# Fitting a Nanobody to the Loops of an IS200/IS605 Transposase

How does a binder grip a surface made mostly of loops, where greasy side chains lie among charges and exposed backbone? Covering nonpolar groups is generally favorable, but a polar group stripped of its water needs a new partner. This site on a bacterial IS200/IS605 family transposase poses both problems at once.

The target sequence is: MREPYTQLYVHLVWATWDRLPLITPKLEPRIYAAIAEKCREHKCLPIAIGGTEDHTHLLTRFHTTTAIATLVKEVKGSSSHLVTHAIMPGAFFKWQGAYGAFTIRKSEVPTVKAYIENQKQHHAENRLFPELEEVFVQDEE

The starting nanobody is: DVQLQASGGGSVQAGGSLRLSCVASQNLSIYYPVGWYRQVPGSQRERVALIWDEYLYYAGSVEGRFTISRDNAKNSIYLQMNNLKPEDSAVYYCRAYVGGSYWGQGTQVTVSS

The predicted pose of the binder on its target:
């Protein structure tokens, strides 16, 4: 009957397979749109999406019924499928299996959002929040 | 499986040039990344250059000096290395991402000061 009061924010980060520079300017806006749409389908509110050619950051508000691993699987699967089957059929595009996930306080949301939205400049100037760049990478041999 | 054979390494004075070649045992799809990595003893392999479709990647340390190209009729990938520096000395490997990931045998590049 009654919806719970929640302020559940998670910063997610994941990389392309082998950190290949696969997120080209042509693909980037389409990949981010697919990630945002998949978040909404899973009752999550995407706040910011950004990254460089080899990785992606997502800050999203979570619904109480959505598992983090499920959302990550769905945004990775949807975005890679879009590239390989619709945008560039036959092209190589693959995500690494690992990801980083970090809880974010509501008061920090504006700071993390700005960090994500300026990812390319932050990486070019080496002005990073190191803990938000942590990803466990497993080789796909 | 794809077999890759790299060649063209050697010794050269700083400022010199070398051209590396890599021949694949089968046709290389232009839509899959192919290119070159290098390794100095005691370090991990470093990505040097990749080519796929209309896209190019170069490591910052080699941009403007190295040029990757391919000749699909010969199943070959090339790395033209100009204005070589001692820090370019390494074993160079070609790599192809075709259905999986495959490495060639290394070819040594040695640049003397």
């Amino acid at each position: 009957m009654r919806e719970p009061y929640t302020q559940l924010y998670v910063h997610l980060v994941w990389a392309t397979w082998d950190r290949l520079p696969l997120i080209t300017p042509k693909l980037e806006p389409r990949i981010y749109a697919a990630i945002a749409e998949k978040c909404r389908e899973h009752k999550c509110l995407p706040i910011a999406i950004g990254g460089t050619e080899d990785h992606t950051h997502l800050l999203t508000r979570f619904h109480t019924t959505t598992a983090i691993a499920t959302l990550v699987k769905e945004v990775k699967g949807s975005s890679s499928h879009l590239v390989t089957h619709a945008i560039m059929p036959g092209a190589f595009f693959k995500w690494q299996g690992a990801y980083g996930a970090f809880t974010i306080r509501k008061s920090e949301v504006p700071t993390v959002k700005a960090y994500i939205e300026n990812q390319k400049q932050h990486h070019a100037e080496n002005r990073l929040f190191p803990e938000l760049e942590e990803v466990f990478v497993q080789d796909e041999e | 499986d794809v077999q890759l054979q790299a060649s063209g390494g050697g010794s050269v004075q700083a400022g010199g040039s070398l051209r590396l070649s890599c021949v694949a045992s089968q046709n290389l799809s232009i839509y899959y990344p192919v290119g070159w990595y290098r390794q100095v003893p005691g370090s991990q392999r470093e990505r040097v250059a990749l080519i796929w479709d209309e896209y190019l990647y170069y490591a910052g340390s080699v941009e403007g000096r190295f040029t990757i190209s391919r000749d699909n009729a010969k199943n070959s990938i090339y790395l033209q290395m100009n204005n070589l520096k001692p820090e370019d000395s390494a074993v160079y490997y070609c790599r192809a991402y075709v259905g999986g990931s495959y490495w060639g045998q290394g070819t040594q590049v040695t640049v003397s000061s």

Numbering runs sequentially along each chain and follows no antibody scheme. Every structure and binding effect here is computed rather than measured. Each design makes its replacements in the current lead, the best nanobody so far, beginning with the starting sequence.

## G99R

What happens when a glycine in CDR3 becomes a long, charged arginine? G99R is predicted to leave binding about the same, so the current lead stays. The glycine has no lasting contact with the target, and the arginine only grazes the target's F92, apparently finding little to hold.

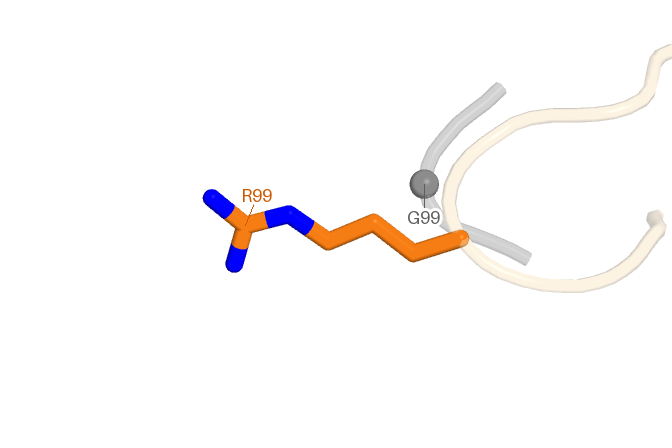
G99R is shown with no target residue near enough to draw, in the close-up colors of gray for the old side chain, orange for the new and blue for the target. The close-ups each come from a single predicted structure, whose polar contacts are dashed; the text counts only contacts that most of the models share.

## Y55T

Can a small threonine stand in for this CDR2 tyrosine? Predicted binding hardly changes with Y55T, and the replacement is not kept. Either side chain rests against the target's T24, while the binder's W52 gains a contact with target L22. The ring seems dispensable in this setting.

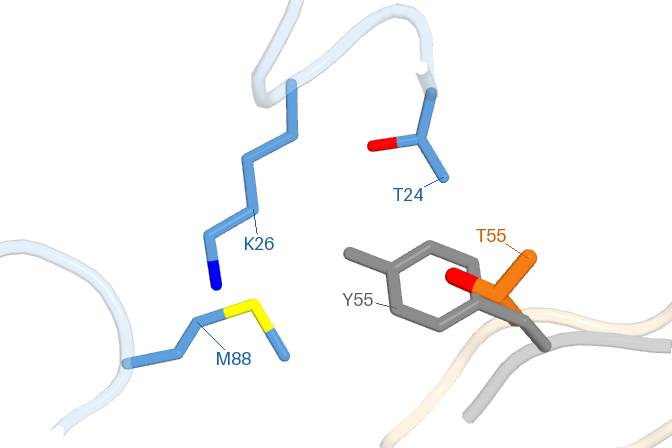
Y55T is shown with target residues T24, K26 and M88.

## R95N

What if a CDR3 arginine gives way to a shorter, neutral asparagine? R95N is predicted to diminish binding, and the arginine stays. R95 forms a salt bridge with the target's D18, whereas asparagine makes no persistent contact. Losing that charge pair is the likeliest cause, although the binder's Y32 also leaves target F92 and its W52 reaches target T24.

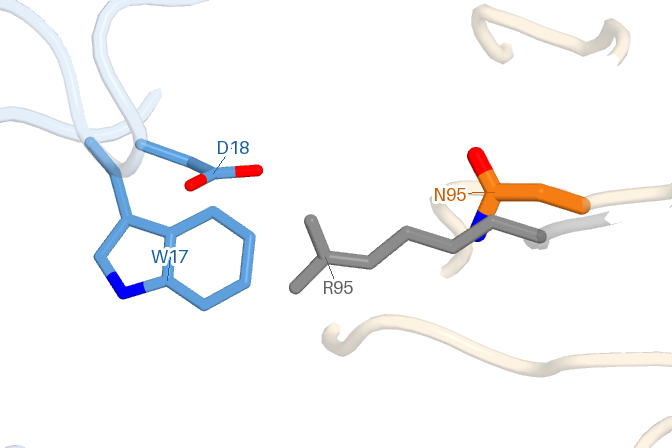
R95N is shown with target residues W17 and D18.

## Y32W

How does a larger ring fare in CDR1? Y32W makes no appreciable difference to predicted binding and is set aside. Tyrosine lies against the target's F92, while tryptophan instead forms a hydrogen bond to the backbone of target G90. One interaction may roughly pay for the other.

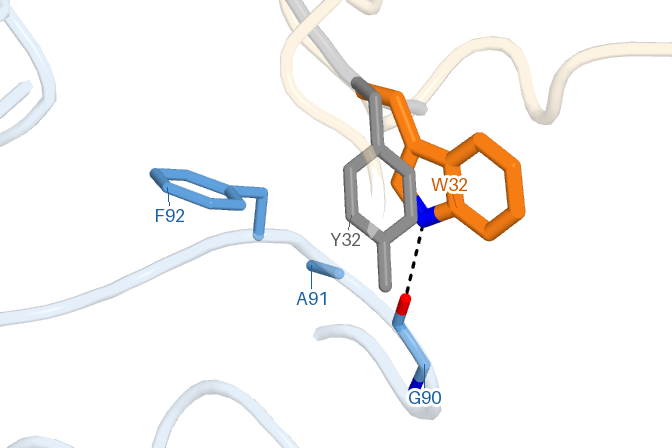
Y32W is shown with target residues G90, A91 and F92.

## Y32R

And what of a positive charge at the same position? Y32R is predicted to diminish binding sharply, and the current lead stands. Tyrosine meets the target's F92, but the arginine design cannot be placed reliably on the target, so there are no new contacts to read. A charge may be costly beside this nonpolar patch.

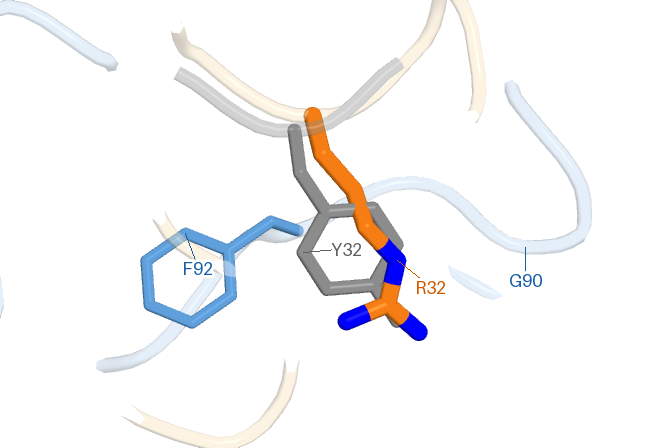
Y32R is shown with target residues G90 and F92.

## Y31D

What does aspartate do in place of the neighboring CDR1 tyrosine? A large drop in binding is predicted for Y31D, which is discarded. Y31 leans on the target's A91, and with aspartate the complex has no dependable arrangement. Plausibly a short, charged side chain cannot cover that surface as a ring does.

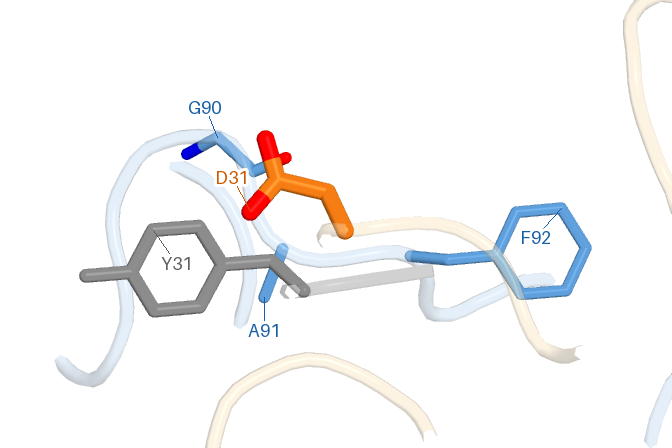
Y31D is shown with target residues G90, A91 and F92.

## Y57L

Does it matter if another CDR2 tyrosine becomes leucine? Y57L is predicted to diminish binding greatly, so it too is dropped. The tyrosine sits against the target's P21, while the leucine design's position on the target is uncertain. Aromatic faces often stack well on proline, and a branched side chain may be a poor substitute.

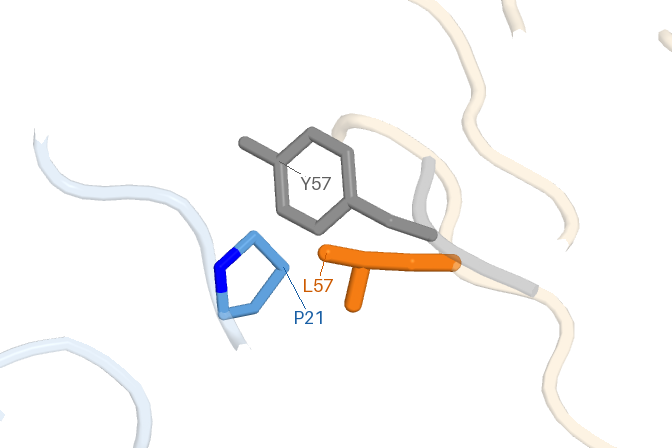
Y57L is shown with target residue P21.

## L50M + S101V

What comes of pairing methionine in CDR2 with valine in CDR3? Together, L50M + S101V are predicted to diminish binding, and neither is kept. Methionine preserves leucine's contact with the target's P21, and valine settles against target W17, which serine only brushes.

Elsewhere, the binder's W52 shifts from target P21 to L22 and T24, its R47 picks up P21, and its Y97 loses a hydrogen bond to target D18. That lost bond may contribute, but the two replacements' effects cannot be separated.

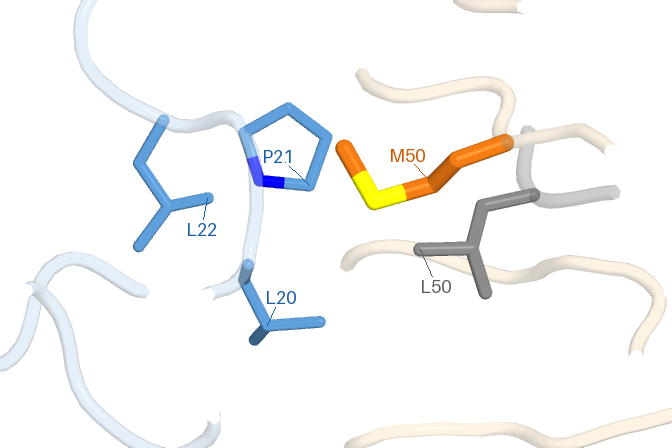
L50M is shown with target residues L20, P21 and L22.

## D53L

Suppose a CDR2 aspartate becomes a nonpolar leucine: what follows? D53L leaves predicted binding essentially level, and the current lead is unchanged. Leucine makes fuller contact with the target's M88 than aspartate does. The binder's L50 gains target L20, and its W52 moves from target P21 to L22 and T24. However, the binder's Y32 and R47 let go of target F92 and L20, respectively, so gains and losses may cancel.

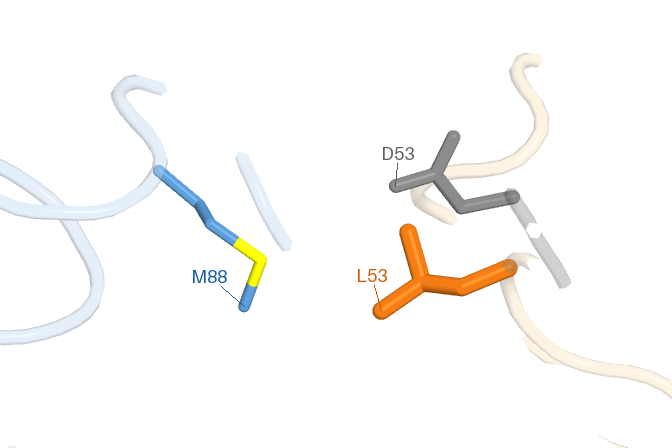
D53L is shown with target residue M88.

## P33F

What happens when CDR1 trades a compact proline for phenylalanine? P33F is predicted to diminish binding severely, so proline remains. P33 nestles against the target's F92, whereas phenylalanine reaches target W17 and L20.

The binder's W52 exchanges target P21 for L22 and a hydrogen bond to the F92 backbone. Meanwhile target D18 loses both its salt bridge with binder R47 and its hydrogen bond with binder Y97. The bulky ring probably makes room for itself at its neighbors' expense.

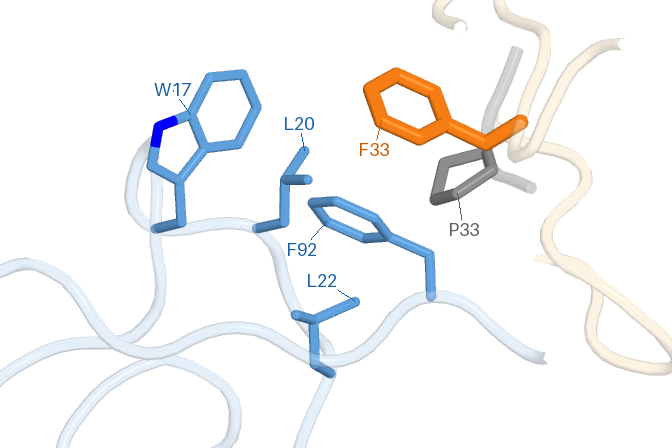
P33F is shown with target residues W17, L20, L22 and F92.

## Y57F

What if position 57 in CDR2 keeps its ring and sheds its hydroxyl? Y57F is predicted to boost binding, and this design becomes the current lead. Phenylalanine retains the contact with target P21. The binder's Y31 gains target P89, its L50 gains target L20, its W52 moves from target P21 to L22, and its Y32 slips off target F92.

Taken with Y57L, this suggests that the position favors an aromatic ring, and that removing the hydroxyl lets the surrounding interface settle better.

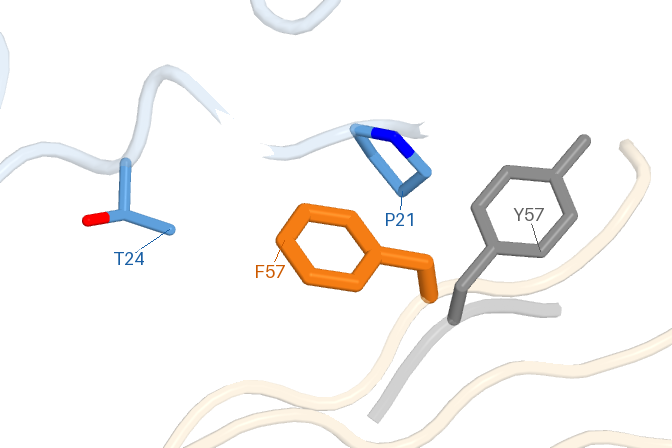
Y57F is shown with target residues P21 and T24.

## Y32L

With Y57F in place, how does leucine serve at CDR1 position 32? Binding is predicted to hold about steady with Y32L, which is not carried forward. Tyrosine now only skims the target's G90, and leucine lightly touches G90 and F92, while the binder's Y31 loses target P89. This peripheral position seems to accept various uncharged side chains, in contrast to arginine.

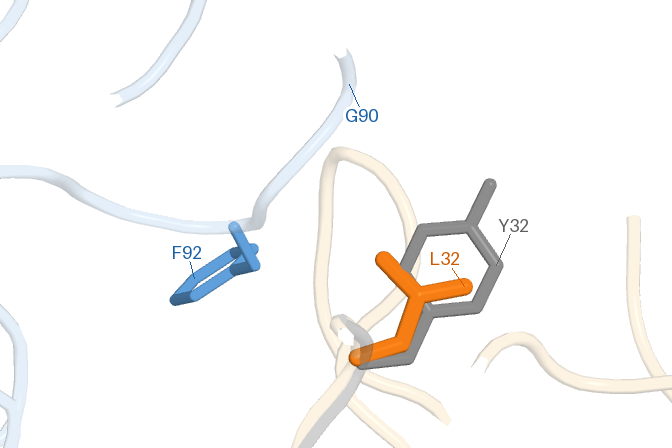
Y32L is shown with target residues G90 and F92.

## W52Y + V98F

What do a smaller ring in CDR2 and a new ring in CDR3 do together? W52Y + V98F is predicted to boost binding, and both replacements join Y57F in the current lead. Tryptophan contacts the target's L22, T24, L27 and M88. Tyrosine keeps all but L27 and adds a hydrogen bond to the backbone of target F92. At position 98, valine grazes F92, while phenylalanine has no stable target contact.

The binder's F57 also gains target E53, and its R47 and L50 lose target L20. The new hydrogen bond is a tempting explanation, but neither replacement is tested alone, so the credit belongs to the pair.

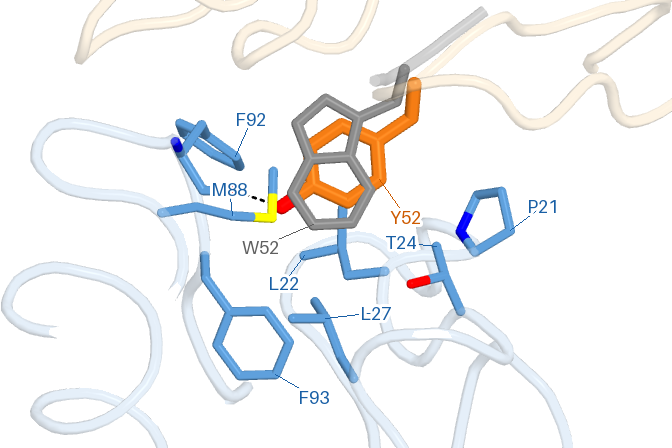
W52Y is shown with target residues including L22, T24, L27, M88 and F92.

## Y97Q

What happens when a CDR3 tyrosine becomes a flexible, polar glutamine? A boost in binding is predicted for Y97Q, which enters the current lead. Both side chains lie against the target's W17, L20 and F92. The binder's R47 gains target P21, while its Y31 and D53 lose contact with target P89 and M88, respectively. These contacts do not clearly explain the gain, though they suggest that this patch can be reached without a ring.

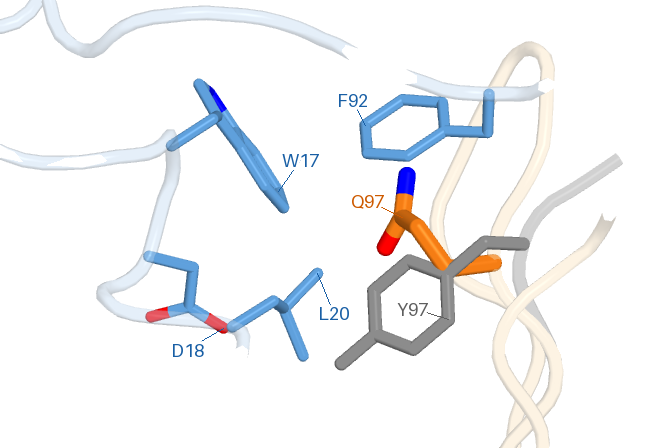
Y97Q is shown with target residues W17, D18, L20 and F92.

## Y52I

How does isoleucine compare with tyrosine at CDR2 position 52? Y52I is predicted to diminish binding steeply, so the current lead keeps its tyrosine. Isoleucine touches the target's P21 and L22 but gives up T24, M88 and the hydrogen bond to the F92 backbone. The backbone of binder Y31 also loses its hydrogen bond to that same backbone. Isoleucine probably lacks the reach that lets tyrosine or tryptophan span both stretches of the target.

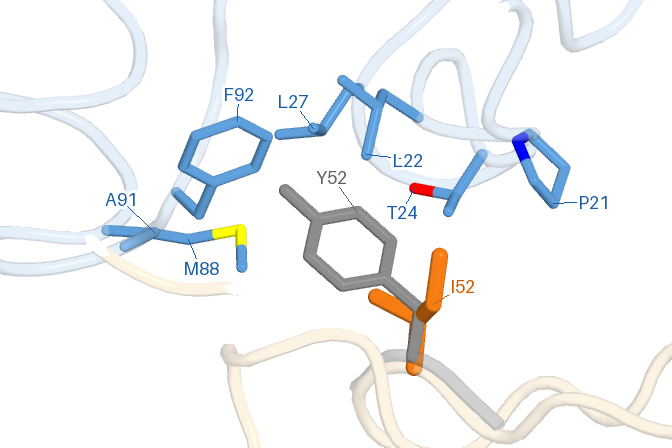
Y52I is shown with target residues including P21, L22, T24, M88 and F92.

## What this target wants

The best design overall carries W52Y + Y57F + Y97Q + V98F. It is predicted to bind far better than the starting nanobody, and its interface is modelled with confidence.

Its sequence is: DVQLQASGGGSVQAGGSLRLSCVASQNLSIYYPVGWYRQVPGSQRERVALIYDEYLFYAGSVEGRFTISRDNAKNSIYLQMNNLKPEDSAVYYCRAQFGGSYWGQGTQVTVSS

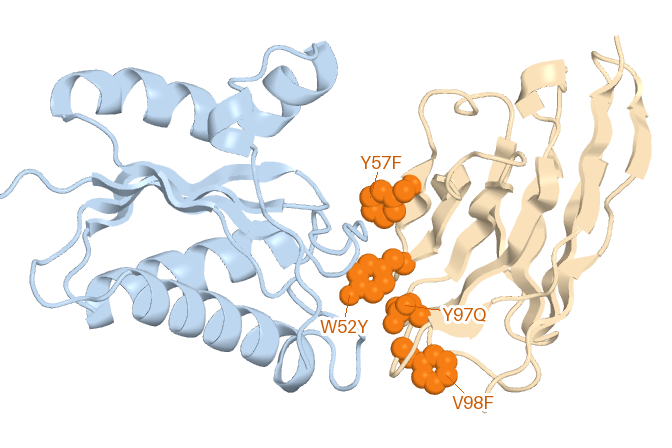
The whole final complex is shown with the target in pale blue, the binder in pale orange and the side chains that differ from the start as orange spheres.

So what should a binder bring to this site? The predictions favor aromatic rings at two CDR2 positions: phenylalanine at 57 against target P21, and tyrosine at 52, adopted together with F98, spanning target L22, T24 and M88 while hydrogen bonding to the F92 backbone. In CDR1 they favor Y31, which covers target M88 and A91 and pairs backbone to backbone with target F92, along with a compact P33 against F92.

In CDR3 they favor arginine at 95 to pair with target D18, and glutamine over tyrosine at 97 beside target W17, L20 and F92. Around this core, the binder's R47 and L50 meet target P21, its D53 forms a salt bridge with target K26, and its Y55 lies along target T24 to K26.

Binder positions 53, 55 and 99 appear tolerant, at least in the starting design. The predictions argue against aspartate at 31, arginine at 32, a bulky ring at 33, losing the arginine at 95, combining L50M + S101V, and putting branched aliphatic side chains in place of the rings at 52 and 57.